# Mutating a minibinder against Norphogenetic protein

The target is Norphogenetic protein, or possibly one domain of it: MIEKIWEGRAVACVASGPSLTPGDCETIESARLPTVAVNSSWKAARFCEVIYAGDLAWWDGYGSEIDIDAERWTCTRQAARKHAINHHPVYGAYNSGMRAIQFAVARGASSIVLLGYDCSLSNGIHWHGEHDKSKNPDAGKVAAWFGQFAVAAGEARSAGCRVMNCSRETALTCFERASLHDALVSCLGG

The starting design is a 64-residue, three-helix minibinder: NKEAAEALIAKFMAFNEEYAHLMTMREYTKVYNPYRRELVGLEGGDVEAVIAENEAQEEENELQ

Predicted structure:
Amino acid sequence: MIEKIWEGRAVACVASGPSLTPGDCETIESARLPTVAVNSSWKAARFCEVIYAGDLAWWDGYGSEIDIDAERWTCTRQAARKHAINHHPVYGAYNSGMRAIQFAVARGASSIVLLGYDCSLSNGIHWHGEHDKSKNPDAGKVAAWFGQFAVAAGEARSAGCRVMNCSRETALTCFERASLHDALVSCLGG
Amino acid sequence: NKEAAEALIAKFMAFNEEYAHLMTMREYTKVYNPYRRELVGLEGGDVEAVIAENEAQEEENELQ
């Protein structure tokens, strides 16, 4: 079970969308927010408490590169067993970005600030860099991701957790938009 | 069958925008799994593999 060690806290979830800047990460670090880094975003947010990646393939390919003392979490049982990392036992289709939100909610977060959650067609097209040449698989994945995020948004609302998307550029419509500054004033000011 | 796949994706996007935020993951999965199966079939993929994955996942999560 996930302990609610972030009850009452504002938590940051950082993904690798191109709108993420070093200044965003400096701001989160200075505000001392517990931070979940999605996949390789830990390289930009080296201060993160948690690295969250759902896919076994990601852990197989990139897990050994991690050189920080963060908790390691996954939603797939096979990855957790193989790499001896923590298992977040959740049902259903996923992307690691929405799982990070669900994880922060499970830890009792009162609010969540999202950075690098651009999730645009450009991001989907570039998910594997220059390897993507077809629009059909990318469009199908984007449709699935939007639904997965929408479910996570509903879950957060039901738990009383306010989620604010502070990504300067984003295709997501299911979260409240805010500048990073306004979001921190709102969730830290009380 | 490219046109059929595109139509299916558009319909699912519209559903997601109106309804997904009102659903639990369990409810959403019951909509998502048929969508993925149909899309894989329209794109010529391995539908039997998708069915097996969906059944294994549901059995694993019955404890909740």
């Amino acid at each position: 079970m996930i302990e609610k060690i972030w009850e009452g806290r504002a938590v940051a979830c950082v993904a690798s969308g191109p709108s993420l800047t070093p200044g965003d990460c400096e701001t989160i670090e200075s505000a001392r927010l517990p931070t979940v880094a999605v996949n390789s975003s830990w390289k930009a947010a080296r201060f993160c408490e948690v690295i969250y990646a759902g896919d076994l393939a990601w852990w197989d390919g990139y897990g050994s590169e991690i050189d920080i003392d963060a908790e390691r979490w996954t939603c797939t049982r096979q990855a957790a067993r193989k790499h001896a990392i923590n298992h977040h036992p959740v049902y259903g289709a996923y992307n690691s970005g929405m799982r990070a939100i669900q994880f922060a909610v499970a830890r009792g977060a009162s609010s969540i600030v999202l950075l690098g959650y651009d999730c645009s067609l450009s991001n989907g097209i570039h998910w594997h860099g220059e390897h993507d040449k077809s629009k059909n698989p990318d469009a199908g994945k984007v449709a699935a991701w939007f639904g997965q995020f929408a479910v996570a948004a509903g879950e957060a609302r039901s738990a009383g957790c306010r989620v604010m998307n502070c990504s300067r550029e984003t295709a997501l419509t299911c979260f409240e938009r805010a500048s990073l500054h306004d979001a921190l004033v709102s969730c830290l000011g009380g | 069958n490219k046109e059929a796949a595109e139509a299916l994706i558009a319909k699912f996007m519209a559903f997601n925008e109106e309804y997904a935020h009102l659903m639990t993951m369990r409810e959403y999965t019951k909509v998502y799994n048929p969508y993925r199966r149909e899309l894989v079939g329209l794109e010529g993929g391995d539908v039997e593999a998708v069915i097996a994955e969906n059944e294994a996942q549901e059995e694993e999560n019955e404890l909740q």

The site combines a target helix rich in alanine and glycine, from Ala139 to Arg157, with a loop around Tyr91 and the helical residues Arg77 and Met98. Binder helix 1 lies along the target helix, helix 2 spans that helix and the loop, and helix 3 reaches target Tyr91 and Arg77.

All structures and binding outcomes here are computed estimates, not measurements. Each mutation is made in the binder, and each mutant is built on and compared with the current lead, initially the starting design.

## 1. Glu60→His

Glu60, in binder helix 3, rests against target Arg77 and forms a salt bridge with it. With histidine there, the binder is predicted to end up binding worse. No reliable bound arrangement emerges. Histidine is mostly neutral, so loss of the charge pairing is a likely cause. Glu60 stays.

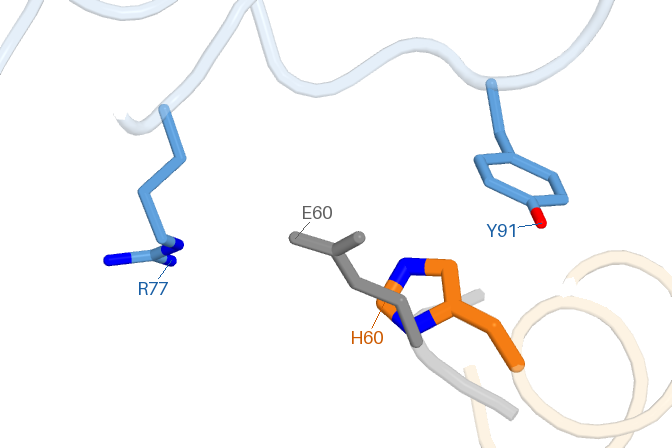
Glu60→His is shown near target Arg77 and Tyr91, with the old side chain gray, the new one orange and target residues blue. Only one of the repeated predictions is pictured each time, with dashes for its possible hydrogen bonds; a bond that most other predictions lack is treated as absent in the text.

## 2. Ala20→Ile

Ala20, in binder helix 1, only grazes target Gly147, Ala150 and Val151. With Ala20→Ile, predicted binding comes out weaker than for the current lead. The mutant cannot be placed on the target with confidence. The gap between the helices may be too narrow for a branched side chain, and alanine is retained.

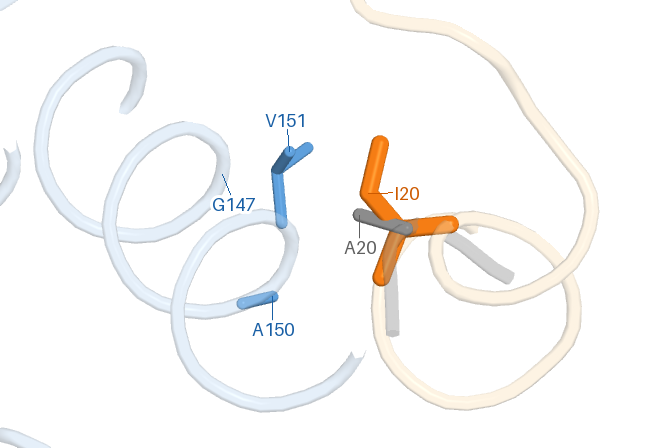
Ala20→Ile is shown with target Gly147, Ala150 and Val151.

## 3. Asn16→Gly

Asn16, in binder helix 1, hydrogen-bonds to the backbone of target Ala143 and lies against Gly147. The computed result for Asn16→Gly is a probable loss in affinity, with no dependable pose. Glycine has no side chain to make that bond and also tends to destabilize helices, so either effect could contribute. The mutation is dropped.

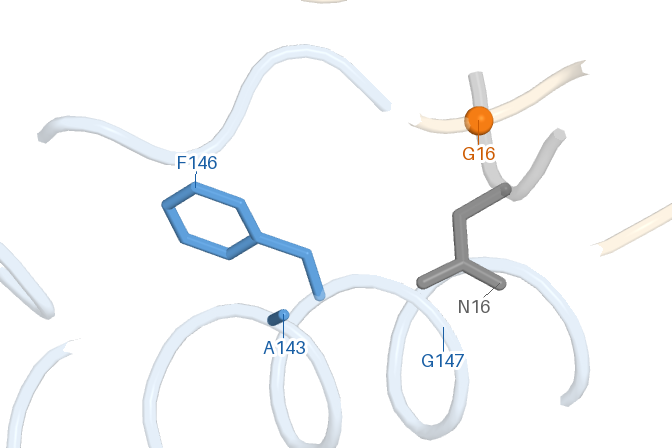
Asn16→Gly is overlaid on the earlier design's pose beside target Ala143, Phe146 and Gly147.

## 4. Glu60→Trp

A large aromatic residue replaces the binder glutamate that pairs with target Arg77. The binder ends up with poorer predicted binding, and its position on the target is uncertain. Tryptophan can stack against arginine, but like histidine it lacks the negative charge that this position appears to need. Glu60 is again kept.

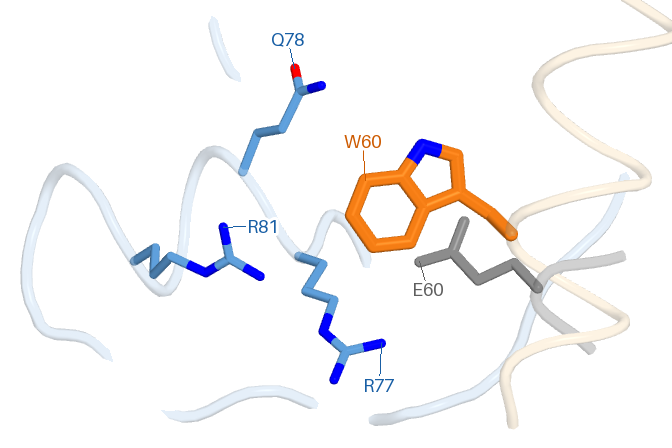
Glu60→Trp is shown with target Arg77, Gln78 and Arg81.

## 5. Arg26→Leu

Arg26, in binder helix 2, makes only marginal contact with target Tyr91. With Arg26→Leu, modelled binding comes out weaker than for the current lead, and no convincing complex forms. So light a contact does not explain the loss. Arginine remains.

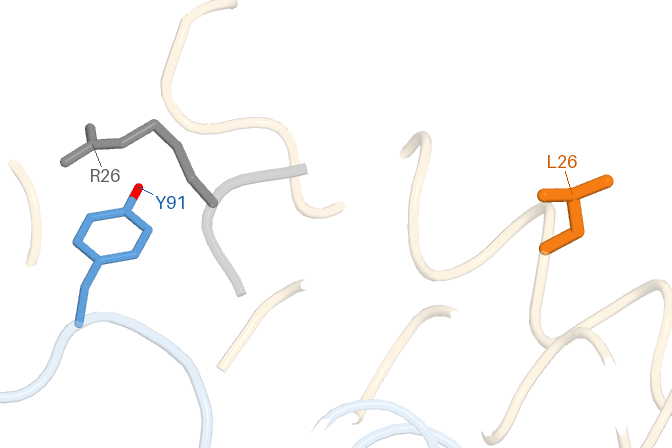
Arg26→Leu is overlaid on the earlier design's pose beside target Tyr91.

## 6. Tyr28→Trp

Tyr28, in binder helix 2, sits against target Gly147 and Val151. The prediction for Tyr28→Trp is a large gain in affinity. Tryptophan keeps those contacts and adds target Ala144 and Gln148, while binder Gln64 now meets target Pro89. The broader indole ring probably covers more of the shallow surface left by the target's small side chains. This mutant becomes the current lead.

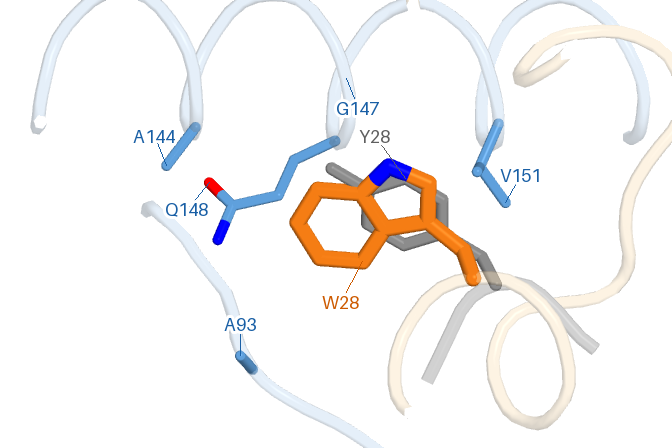
Tyr28→Trp is shown with target Ala93, Ala144, Gly147, Gln148 and Val151.

## 7. Trp28→Tyr + Asn61→Glu

Binder Trp28 covers target Ala144, Gly147, Gln148 and Val151. Asn61, in binder helix 3, touches target Tyr91 and, in this lead, hydrogen-bonds to the Gly92 backbone. With both replaced, the binder is predicted to end up binding far worse, and it has no trustworthy pose. Returning to tyrosine plausibly gives up the earlier gain, but the share due to Glu61 cannot be separated. Neither mutation is kept.

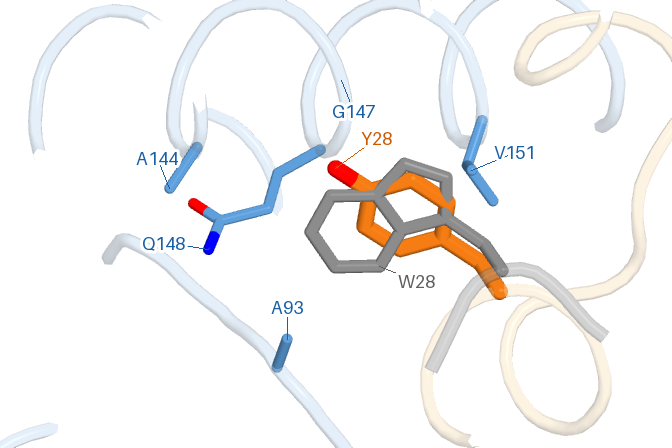
Trp28→Tyr is shown with target Ala93, Ala144, Gly147, Gln148 and Val151.

## 8. Trp28→Phe

Phenylalanine replaces the binder indole that stretches from target Ala144 to Val151. With Trp28→Phe, computed binding comes out weaker than for the current lead. The new ring still meets target Gly147, Gln148 and Val151 but no longer reaches Ala144. Together with the tyrosine result, this suggests that ring size matters beyond aromatic character alone. Trp28 stays.

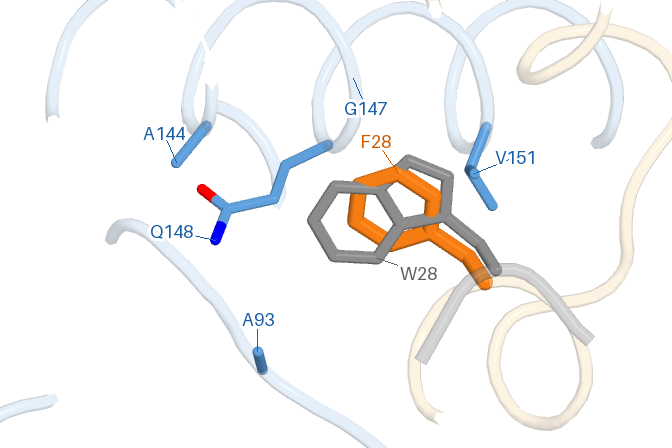
Trp28→Phe is shown with target Ala93, Ala144, Gly147, Gln148 and Val151.

## 9. Glu58→Lys

Glu58, in binder helix 3, hydrogen-bonds to target Tyr91. The estimate for this charge reversal is probably no real difference in affinity. Lysine makes no persistent contact with the target, which suggests that the original bond contributes little, perhaps because water competes for it. The current lead keeps Glu58.

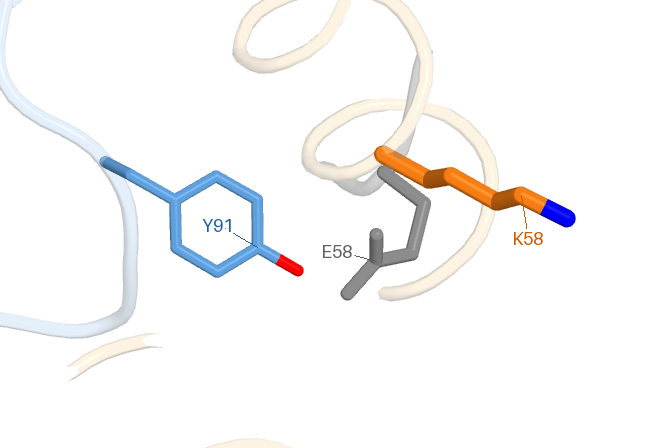
Glu58→Lys is shown with target Tyr91.

## 10. Ile9→Glu + Trp28→His

Ile9, in binder helix 1, lies against target Ala139 and Gly140, while binder Trp28 covers the patch around target Gly147. Carrying both mutations, the binder ends up with much poorer predicted binding and no well-defined placement. Glutamate brings a charge to a largely nonpolar contact, and histidine is smaller and more polar than tryptophan. Either or both could be responsible, and the pair is discarded.

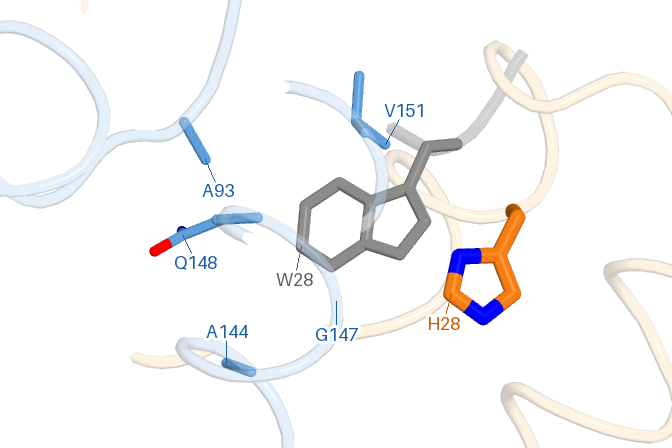
Trp28→His is overlaid on the earlier design's pose beside target Ala93, Ala144, Gly147, Gln148 and Val151.

## 11. Asn33→Arg + Pro34→Val

Asn33 and Pro34 sit in binder helix 2, and neither touches the target consistently. With this pair of mutations, predicted binding comes out stronger than for the current lead. Arg33 only brushes target Tyr91, and Val34 has no lasting contact. Elsewhere, binder Phe12 gains contact with target Ala144, binder Met25 with target Ala93, and binder Thr29 with target Gly92.

The benefit therefore looks indirect. Removing a proline may let the helix form more regularly and seat better, although the two mutations are not tested separately. Both are carried forward.

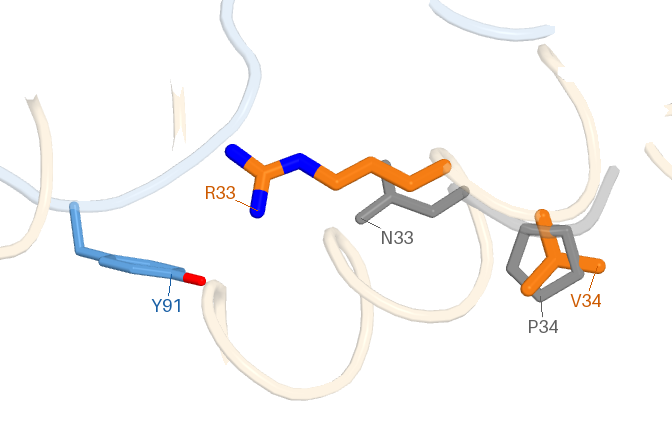
Asn33→Arg + Pro34→Val is shown with target Tyr91.

## 12. Met25→Phe

Met25, in binder helix 2, nestles among target Gly92, Ala93, Met98 and Val151. The computed result for Met25→Phe is a large loss in affinity. Yet phenylalanine keeps these neighbours and adds target Tyr91 and Arg99, and binder Arg33 gains a hydrogen bond to Tyr91. The contacts alone do not explain the loss. A rigid ring may fit poorly where flexible methionine can adapt. Met25 is retained.

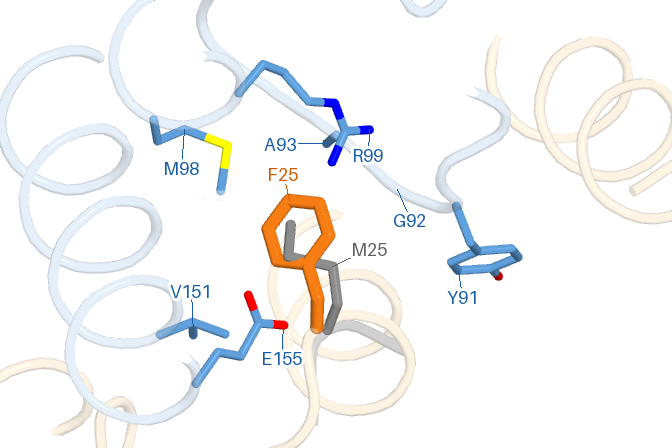
Met25→Phe is shown with target Tyr91, Gly92, Ala93, Met98, Arg99, Val151 and Glu155.

## 13. Met23→Val + Arg33→Val

Met23, in a binder loop, lightly touches target Val151, and binder Arg33 skims target Tyr91. With valine at both positions, the binder is expected to end up binding far worse. No reliable pose is found, and such faint contacts do not readily account for the drop. Valine's branching next to the backbone might disturb the loop, helix 2 or both. Neither mutation is adopted.

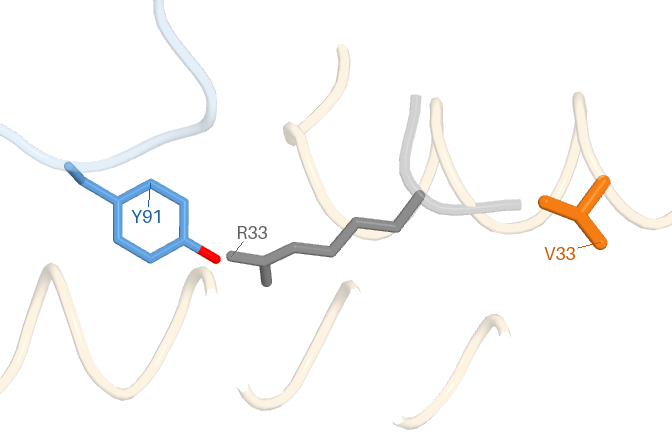
Arg33→Val is overlaid on the earlier design's pose beside target Tyr91.

## 14. Ala20→Asn

In the current lead, binder Ala20 sits directly against target Gly147. With Ala20→Asn, modelled binding comes out far weaker, and the bound arrangement is unresolved. Both polar asparagine and nonpolar isoleucine fare worse than alanine, so limited room is the simplest explanation. Ala20 stays.

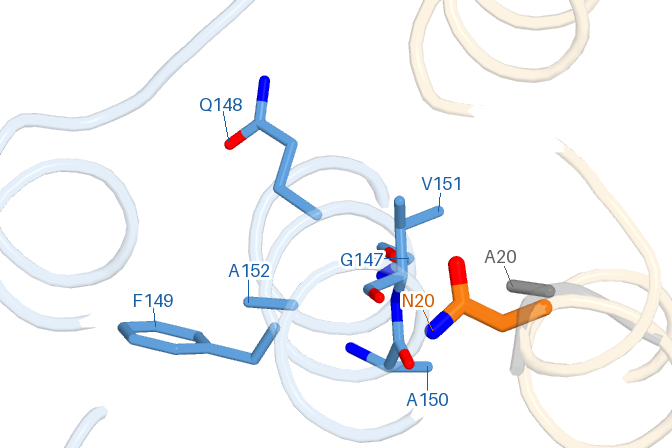
Ala20→Asn is overlaid on the earlier design's pose beside target residues Gly147 through Ala152.

## 15. Leu63→Tyr

Leu63, at the end of binder helix 3, has only a glancing contact with target Arg77. The prediction for Leu63→Tyr is essentially unchanged affinity. Tyrosine lies against Arg77 and hydrogen-bonds to it through the binder backbone, while binder His21 gains a hydrogen bond to target Arg157. These additions bring no clear benefit, possibly because they are exposed to water. The lead keeps Leu63.

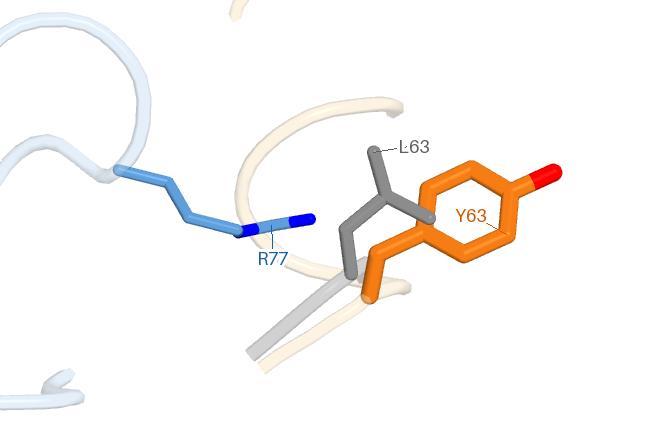
Leu63→Tyr is shown with target Arg77.

## 16. Asn61→Asp

In the current lead, binder Asn61 rests on target Tyr91 without its earlier bond to Gly92. With aspartate there, the binder is predicted to end up binding better. Asp61 touches target Tyr91 and Gly92 and hydrogen-bonds to the Gly92 backbone, while binder Glu58 loses its contact with Tyr91. A carboxylate of nearly the same size as the amide is probably a better acceptor for the loop's backbone NH. This mutant becomes the current lead.

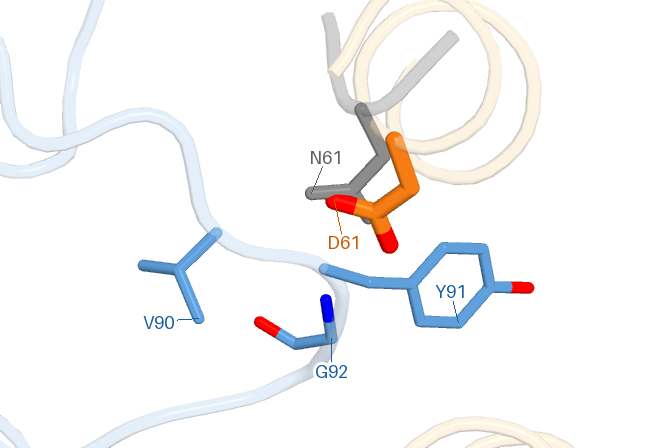
Asn61→Asp is shown with target Val90, Tyr91 and Gly92.

## 17. Glu60→Phe + Asp61→Leu

Binder Glu60 forms the salt bridge with target Arg77, and binder Asp61 holds the target loop at Tyr91 and Gly92. With both made hydrophobic, predicted binding comes out far weaker than for the current lead. The binder adopts a different pose, in which Phe60 grazes target Ser122 and Leu61 has no stable partner. Losing the polar anchors probably releases helix 3, although their separate contributions are unresolved. The lead is unchanged.

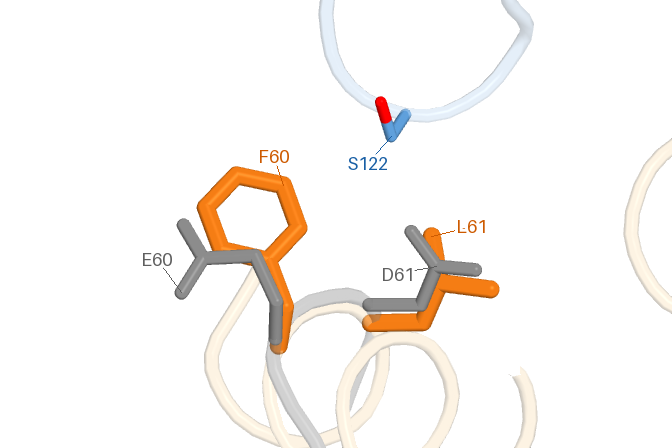
Glu60→Phe + Asp61→Leu is shown near target Ser122, with the old binder overlaid on the new pose.

## The final design and what the target wants

The best design overall is mutant 16, which carries Tyr28→Trp + Asn33→Arg + Pro34→Val + Asn61→Asp: NKEAAEALIAKFMAFNEEYAHLMTMREWTKVYRVYRRELVGLEGGDVEAVIAENEAQEEEDELQ

It is predicted to bind far better than the starting design, and its interface is modelled with confidence.

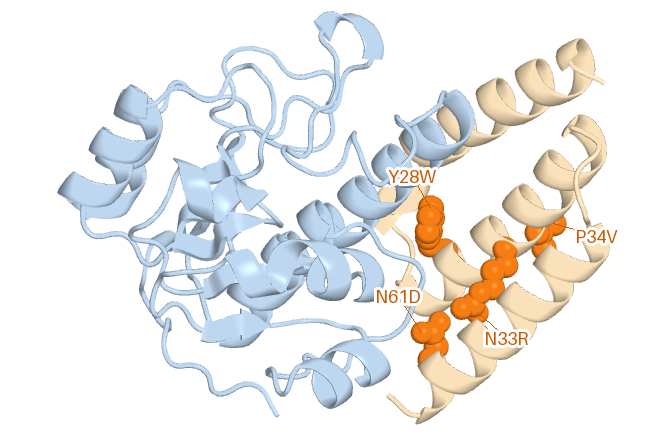
The whole final complex is shown with the target pale blue, the binder pale orange and side chains that differ from the start as orange spheres.

Along the target helix, the predictions favor side chains sized to the available space. Binder position 28 does best with tryptophan, spanning target Ala144 to Val151, whereas position 20 favors small alanine opposite Gly147. Flexible methionine is preferred to phenylalanine at position 25, between the target's helix and loop. Binder Asn16 supplies a hydrogen bond to the target Ala143 backbone. Binder Ile9, Phe12, Met13, Thr29 and Tyr32 extend the modelled packing, although none is tested alone.

In binder helix 3, the predictions favor acidic residues with specific partners: Glu60 for target Arg77 and Asp61 for the target Gly92 backbone. In helix 2, they favor keeping Arg26 and taking Arg33 and Val34 together, a pair that may help by positioning the helix. Positions 58 and 63 tolerate the substitutions tried.

The changes to avoid, on these predictions, are larger residues at binder position 20, a rigid ring at 25, smaller rings at 28, glycine at 16, and loss of the acidic anchors at 60 and 61. Added contacts alone do not ensure stronger predicted binding, as Phe25 and Tyr63 show.